The target was a phage head-tail adapter protein.

Target sequence: MRFEDRVDLIVQKVAKYNPVTEKKESVEKILPNIPCNSSALSRERVLAEFGEAYKDITVVRFNHELDIIPTHAILRGLRYRVADVRVYRHKTSIYLHEELLSGN

Starting antibody Fv, numbered sequentially along each chain (H: heavy, L: light, with target residues unprefixed): VH: EVQLVESGGGLVKPGGSLKLSCAASGFTFSDYWMSWVRQSPEKRLEWVATISPDGDRKYYPDSVKGRFTISRDNAKNTLYLQMSSLRSDDTAIYYCTRAVRKSLALDYWGQGTILTVSS VL: DIVVTQSPKFMSTSAGDRVSITCKARQDDENNINWYQQKPGQSPKLLIYRDDDRYTGVPDRFTGSGSGTDFTLTISSVQSEDVADYFCQQEYPYILTFGAGTKLELK

Predicted complex (target, then binder):
């Protein structure tokens, strides 16, 4: 298994009021450019593991355990939501589905 | 303290139906994957159902698929197992179980409720 | 269809002995081996998860090891309170499969 891909991991927290801007703002912590392996999950596994509501799932793999639980990711310029985080044999797999552009 | 208390077991004839309940306390129920595992009179452990924290994803082995339905009510901290088309080989102790985070290893088990399927 | 093979089925040993229970499992990148102890009259309890992580409160004489298809639970010095049935369990994406169990007794 090769770790040739790069992913940005994002922890997005509930929006809080910012008195300087006078707006509710979401806070994001970004861990950029992390080496990973990525691939599309087969349609059979998407149906079996996630159900019909999910069209496509991209699996992102790391050869270690992560210190955080990401909520979103950027892979190849696209933003994804994290559908699941699993640890197998001390290696992390993150299951991604594409976030809608309007995001609300 | 984490507690899982099963109820609803009993004696049922083949072809019958029964619904098990599991009352959960001492933890944030809606954060955890939950499972049902049964133990036969011969002491064999068999997984029978798993449900995601939000209740949207459910998984079963072939032995019970189509006959058993796992569900949860996160407002009531309660896990359920609806069983139908029961057979004699469904006779077992049924345990409510909680999974550890990021895994399906089962770190808490209830005391179990007994189902007997007999004519 | 997934079968996890556990051996031995029965083990008789002396207090202080080192014992090992083996679990042969399907080779897959997306799995863990977990180990459970069930004392007479009790529900199973988690000992080891994710192949070699000891669960909270489990004595350090219990060790999980292995890779690929072959996994081992080792008890480095058996105590009288370790008399129990032991089960291995393979988990992989949303499927859990238990071994047939090992009964540990003291002479």
């Amino acid at each position: 298994m090769r770790f040739e891909d790069r992913v940005d991991l994002i922890v997005q927290k509930v929006a809080k009021y910012n008195p300087v801007t006078e707006k509710k703002e979401s806070v994001e912590k970004i861990l950029p450019n992390i080496p990973c392996n990525s691939s599309a999950l087969s349609r059979e596994r998407v149906l079996a593991e996630f159900g019909e509501a999910y069209k496509d799932i991209t699996v992102v793999r790391f050869n270690h355990e992560l210190d955080i639980i990401p909520t979103h990711a950027i892979l190849r310029g696209l933003r994804y939501r994290v559908a699941d985080v699993r640890v197998y044999r001390h290696k992390t797999s993150i299951y991604l589905h594409e976030e809608l552009l309007s995001g609300n | 303290e984490v507690q899982l208390v099963e109820s609803g077991g009993g004696l049922v004839k083949p072809g019958g139906s029964l619904k098990l309940s599991c009352a959960a306390s001492g933890f944030t129920f809606s954060d955890y994957w939950m499972s049902w595992v049964r133990q036969s009179p011969e002491k064999r452990l068999e997984w029978v159902a798993t449900i995601s924290p939000d209740g949207d994803r459910k998984y079963y082995p072939d032995s019970v698929k189509g006959r058993f339905t796992i569900s949860r009510d996160n407002a009531k901290n309660t896990l359920y197992l609806q069983m139908s088309s029961l057979r004699s080989d469904d006779t077992a102790i049924y345990y409510c179980t909680r999974a550890v985070r990021k895994s399906l290893a089962l770190d808490y088990w209830g005391q179990g409720t007994i189902l007997t399927v007999s004519s | 269809d997934i079968v996890v093979t556990q051996s031995p089925k029965f083990m008789s040993t002396s207090a202080g002995d080192r014992v090992s229970i083996t679990c042969k499992a399907r080779q897959d990148d997306e799995n863990n081996i977990n180990w459970y102890q069930q004392k007479p009259g009790q529900s199973p309890k988690l000992l080891i998860y994710r192949d070699d992580d000891r669960y909270t409160g489990v004595p350090d004489r219990f060790t999980g090891s292995g890779s690929g298809t072959d996994f081992t639970l080792t008890i480095s010095s058996v105590q009288s309170e370790d008399v129990a049935d032991y089960f291995c369990q393979q988990e992989y994406p949303y499927i859990l499969t238990f071994g047939a169990g090992t009964k540990l007794e003291l002479k």

All structures and effects on binding described here were computed, not measured.

The first step engineered H:Lys102→Gly into CDR-H3, and the target was predicted to find this a much looser partner. The lysine had rested against Ile69 and Val87 and shared a main-chain hydrogen bond with Val87. The variant could not be placed reliably, but glycine offers no side chain and frees the backbone, so it may have cost both packing and loop order.

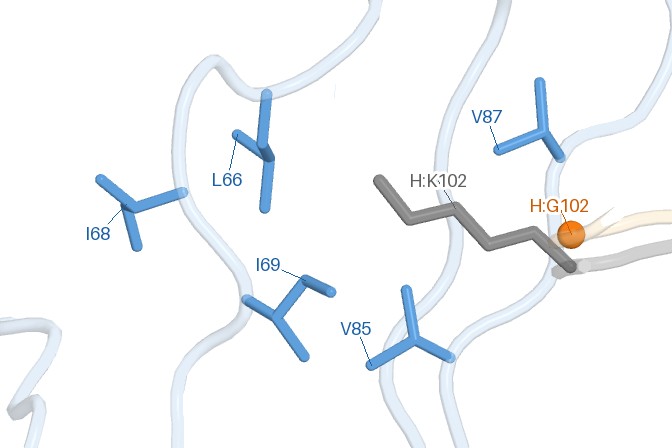
H:Lys102→Gly near Ile69, Val85 and Val87, with the old side chain gray, the new one orange and target residues blue. These views use one predicted model apiece and draw its polar contacts as dashes; the text follows the consensus of the predictions, so the two can differ.

Once H:Lys102→Ser and L:Tyr92→Phe were made, the binder was expected to grip more loosely than the incumbent, still the starting design. No dependable structure emerged. Serine is probably too short to replace the lysine's packing, while L:Tyr92 in CDR-L3 had only grazed Tyr88, but the two effects could not be separated.

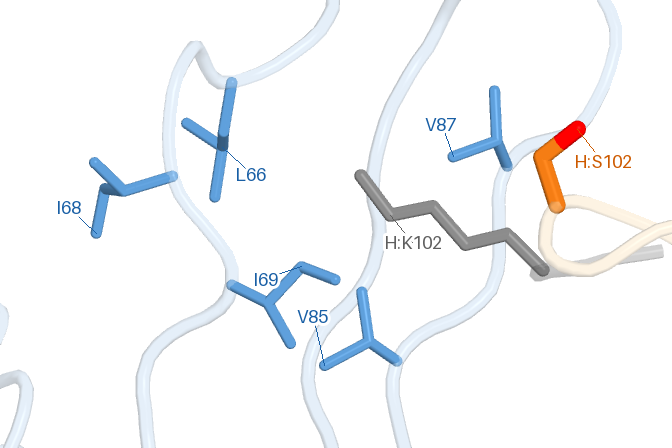
H:Lys102→Ser beside the target's Ile69, Val85 and Val87.

The L:Asn31→Ser variant, in CDR-L1, bound far better by prediction and became the incumbent. Serine hydrogen-bonded to Arg89 through both backbone and side chain, just as asparagine had. Elsewhere, L:Tyr94 gained a hydrogen bond to Arg86, and H:Arg57 came close to that same positive charge. These contacts did not readily explain so large a gain.

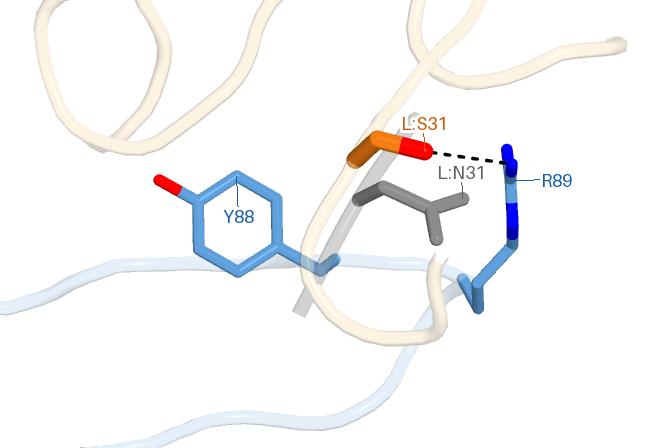
L:Asn31→Ser with the target's Tyr88 and Arg89.

Next door, L:Asn32→Glu made modelled binding much weaker. Asparagine had hydrogen-bonded to the backbone of Val87 and Arg89 while lying against Tyr88. Glutamate kept the Arg89 bond and Tyr88 contact but lost the Val87 bond, plausibly because an amide can both donate and accept, whereas a carboxylate only accepts. Among other shifts, H:Arg57 let go of Phe50 and Ala83.

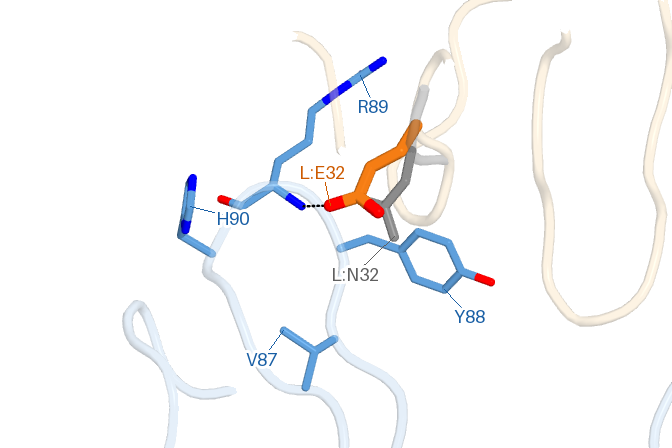
L:Asn32→Glu along target residues Val87 to His90.

The following step was H:Lys102→Met, and predicted binding improved. In the incumbent, lysine had also hydrogen-bonded to the backbone of Leu66 and Ile68. Methionine gave those bonds up but kept the packing against Ile69, Val85 and Val87 and the main-chain bond to Val87. This greasy patch probably suited a long side chain with no charge to bury. The substitution was carried forward.

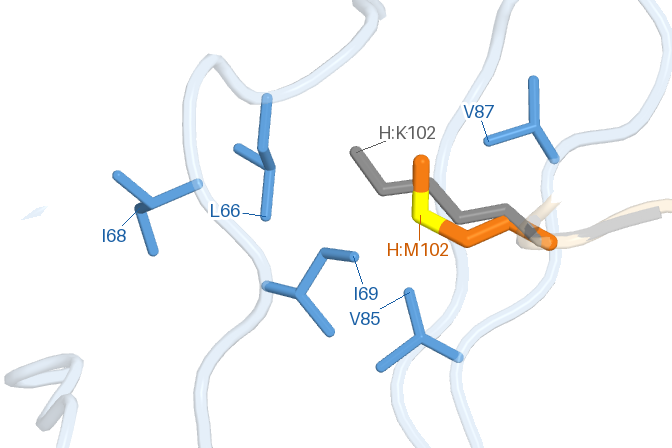
H:Lys102→Met among the target's Leu66, Ile68, Ile69, Val85 and Val87.

With L:Pro93→Asn built into CDR-L3, the target was expected to find the binder a looser partner. Proline had leaned on Tyr88, whereas asparagine touched and hydrogen-bonded to Glu49. The backbone bonds from L:Ser31 to Arg89 and from L:Arg50 to His90 also disappeared, so the new polar contact apparently did not cover the losses.

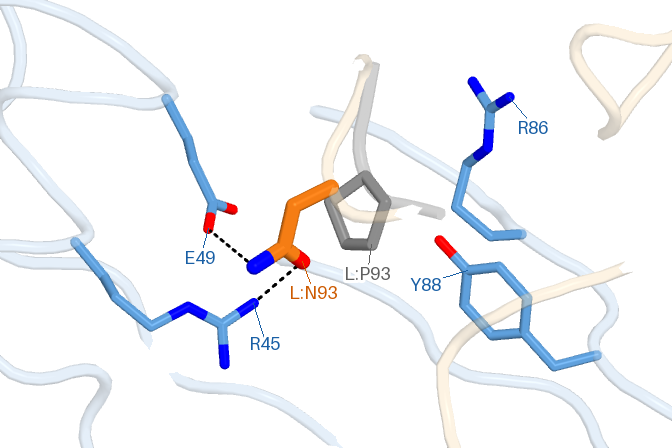
L:Pro93→Asn with the target's Arg45, Glu49, Arg86 and Tyr88.

After L:Asn32→Ala, the computed grip was looser than the incumbent's. Alanine still met Tyr88, but a methyl group cannot hydrogen-bond to the backbone of Val87 or Arg89. L:Ser31 and the framework residue L:Phe71 each lost a contact with Arg89 too, suggesting that the asparagine had helped seat its neighbours.

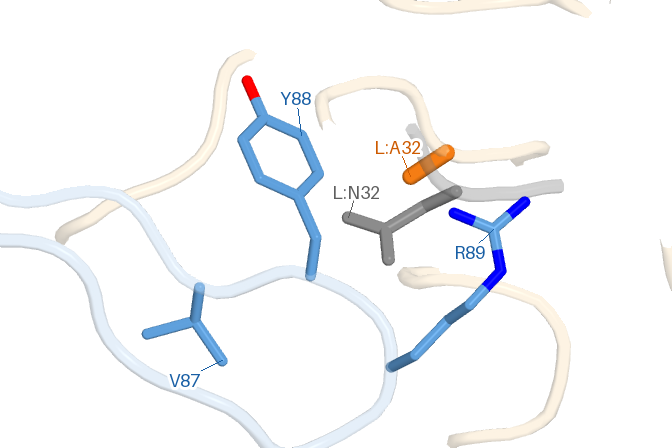
L:Asn32→Ala beside the target's Val87, Tyr88 and Arg89.

The L:Asp51→Thr variant, in CDR-L2, was predicted to bind worse. Aspartate had sat against Arg89 in a salt bridge, while neutral threonine hardly reached it. L:Ser31 also lost its hydrogen bonds to Arg89, so the negative charge may have held the arginine in place for other partners.

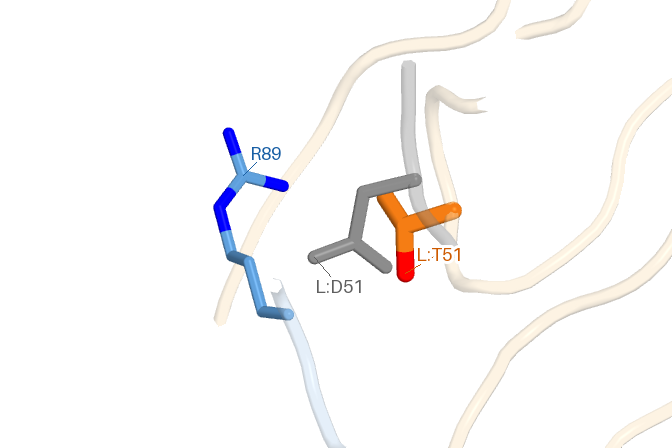
L:Asp51→Thr and the target's Arg89.

L:Asn32→His made computed binding much weaker. Histidine touched Val87 and Tyr88 and kept the bond to Val87's backbone, but not the one to Arg89's. The main-chain bonds from H:Met102 to Val87 and from L:Ser31 to Arg89 went as well, as though the ring were too bulky for the original fit.

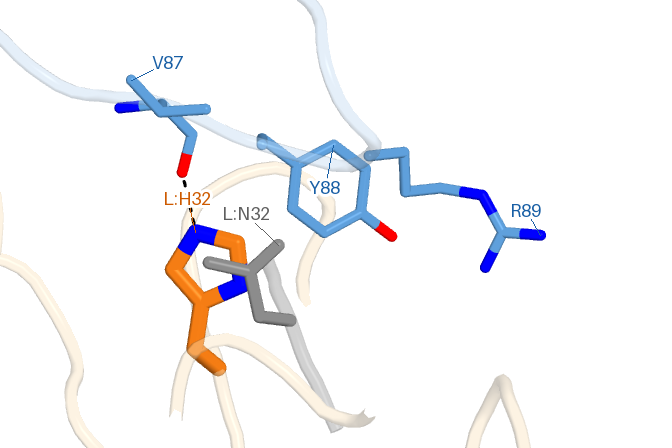
L:Asn32→His with the target's Val87, Tyr88 and Arg89.

Next came L:Pro93→Phe, and modelled binding worsened. The phenyl ring lay against Arg45 and Glu49 instead of proline's partner, Tyr88, and H:Tyr59 lost its packing with Glu49. The extra bulk seemed to displace useful contacts.

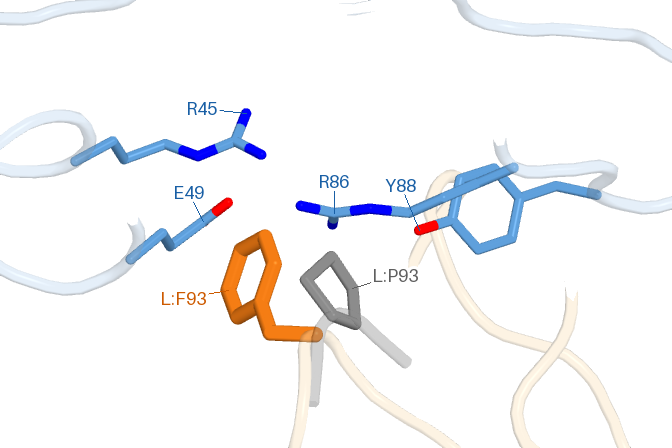
L:Pro93→Phe among the target's Arg45, Glu49, Arg86 and Tyr88.

Engineering in L:Asn32→Tyr gave the target a much looser partner, according to the prediction. No trustworthy pose was available to show what replaced asparagine's bonds to Val87 and Arg89. A large ring so near the target's backbone may simply not have fitted.

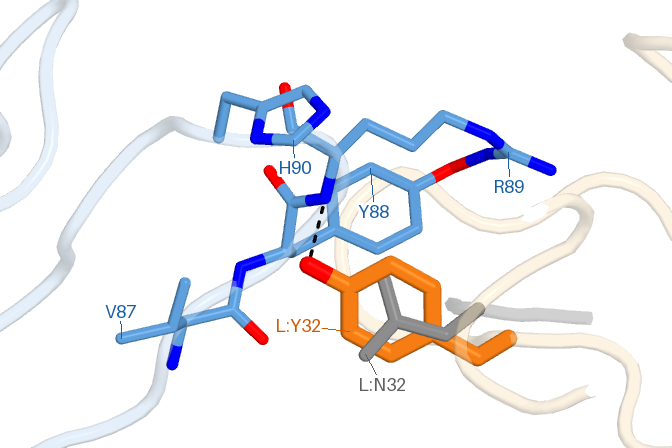
L:Asn32→Tyr near target residues Val87 to His90.

Once L:Asn32→Gln and L:Pro93→Val were made together, the binder was predicted to hold on more loosely than the incumbent. Glutamine reproduced asparagine's contacts, while valine traded packing against Tyr88 for contact with Glu49 and a backbone hydrogen bond to Tyr88. Losses elsewhere included the bonds from L:Arg50 to His90 and from L:Tyr94 to Asp84. Either the longer amide or the missing proline could have been responsible.

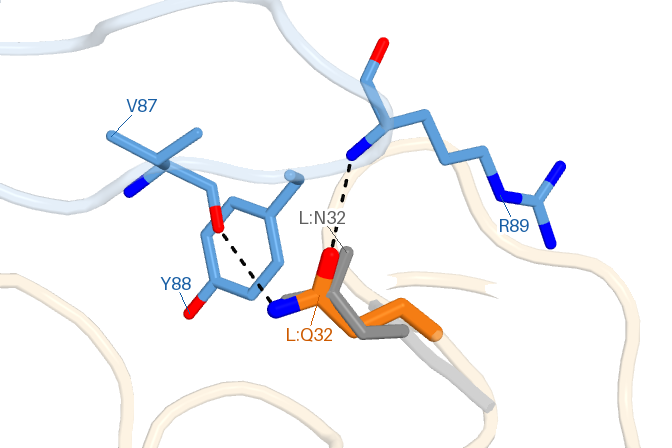
L:Asn32→Gln beside the target's Val87, Tyr88 and Arg89.

The variant with L:Ser31→Tyr and L:Tyr92→Phe was expected to bind worse. L:Tyr31 pressed against Arg89 and hydrogen-bonded to it, but lacked serine's backbone bond, and L:Asp51 and L:Phe71 lost their packing with that arginine. L:Phe92 only brushed Tyr88, like its predecessor. Crowding around Arg89 was a plausible cause, though neither substitution was tested alone.

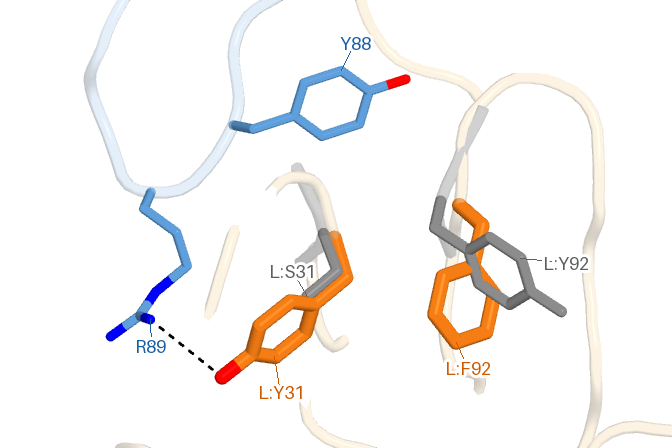
L:Ser31→Tyr and L:Tyr92→Phe with the target's Tyr88 and Arg89.

Together, H:Trp33→Tyr in CDR-H1 and L:Tyr94→Leu in CDR-L3 made predicted binding stronger, and both joined the incumbent. Tryptophan had scarcely reached Asp84, whereas H:Tyr33 lay against it and formed a hydrogen bond. L:Leu94 kept the contact with Glu49 but gave up those with Asp84 and Arg86. The job of offering Asp84 a hydroxyl thus passed from the light chain to the heavy, and the credit belonged to the pair.

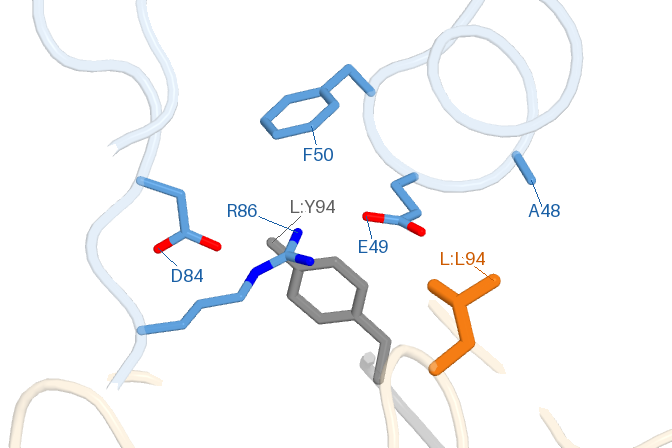
L:Tyr94→Leu near the target's Glu49, Asp84 and Arg86.

L:Asn32→Glu was then tried on this new incumbent, and computed binding worsened sharply. Asparagine had still been bonded to the backbone of Val87 and Arg89. The variant's placement was too uncertain to interpret, but swapping a hydrogen-bond donor for a charge was again a likely cause.

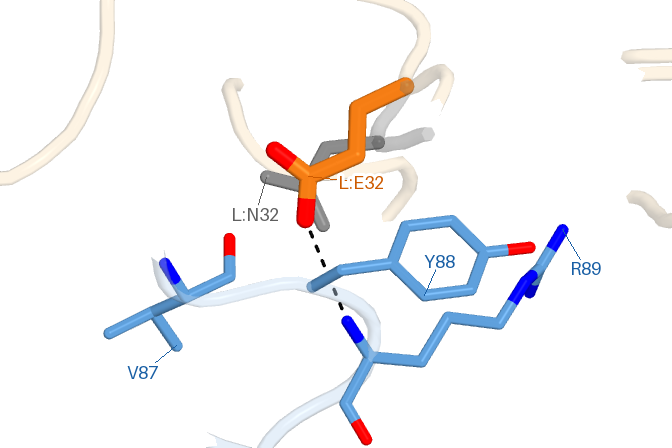
L:Asn32→Glu with the target's Val87, Tyr88 and Arg89.

With L:Asp51→Tyr installed, the target was predicted to find the binder a looser partner. Tyrosine stayed against Arg89 but could not form aspartate's salt bridge. L:Ser31 lost its backbone bond to Arg89, and H:Arg57 its salt bridge with Asp84. As with threonine, the missing negative charge probably mattered.

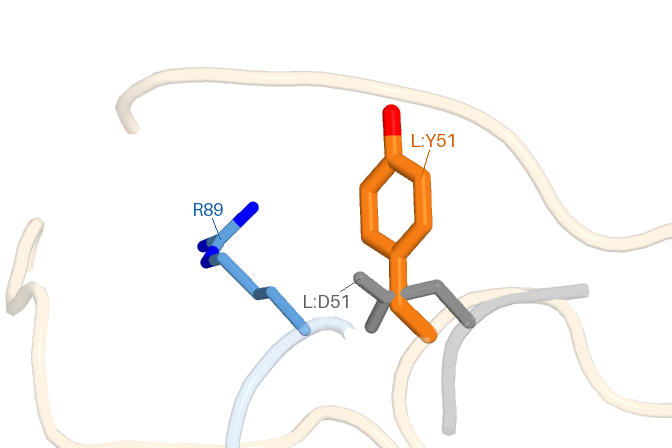
L:Asp51→Tyr and the target's Arg89.

The best design overall carried L:Asn31→Ser, H:Lys102→Met, H:Trp33→Tyr and L:Tyr94→Leu. It was predicted to bind far better than the start, with a confidently modelled interface.

Final sequence: VH: EVQLVESGGGLVKPGGSLKLSCAASGFTFSDYYMSWVRQSPEKRLEWVATISPDGDRKYYPDSVKGRFTISRDNAKNTLYLQMSSLRSDDTAIYYCTRAVRMSLALDYWGQGTILTVSS VL: DIVVTQSPKFMSTSAGDRVSITCKARQDDESNINWYQQKPGQSPKLLIYRDDDRYTGVPDRFTGSGSGTDFTLTISSVQSEDVADYFCQQEYPLILTFGAGTKLELK

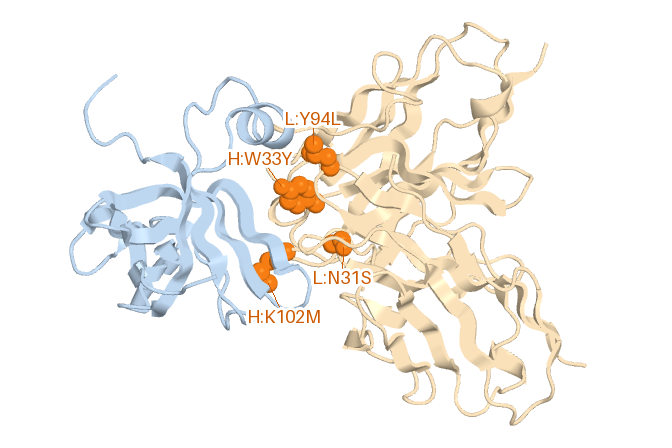
The whole final complex, with the target pale blue, the binder pale orange and the side chains that differ from the start as orange spheres.

The predictions favored a binder that followed the target closely from Asp84 to Arg89, engaging its backbone as well as its side chains. That meant asparagine at L:32, whose compact amide bonded to the backbone of Val87 and Arg89, and a long nonpolar side chain at H:102 for Ile69, Val85 and Val87. Arg89 was best served by a negative charge at L:51 and a small polar serine at L:31, and Tyr88 by proline at L:93. Tyrosine at H:33, facing Asp84, was favored in combination with leucine at L:94. The surrounding salt bridges, L:Glu30 to Arg45, L:Arg50 to Glu65 and H:Arg57 to Asp84, were present but never directly tested. The changes to avoid were shortening H:102, neutralizing L:51, giving up the proline at L:93 and replacing L:Asn32, especially with a carboxylate or an aromatic ring.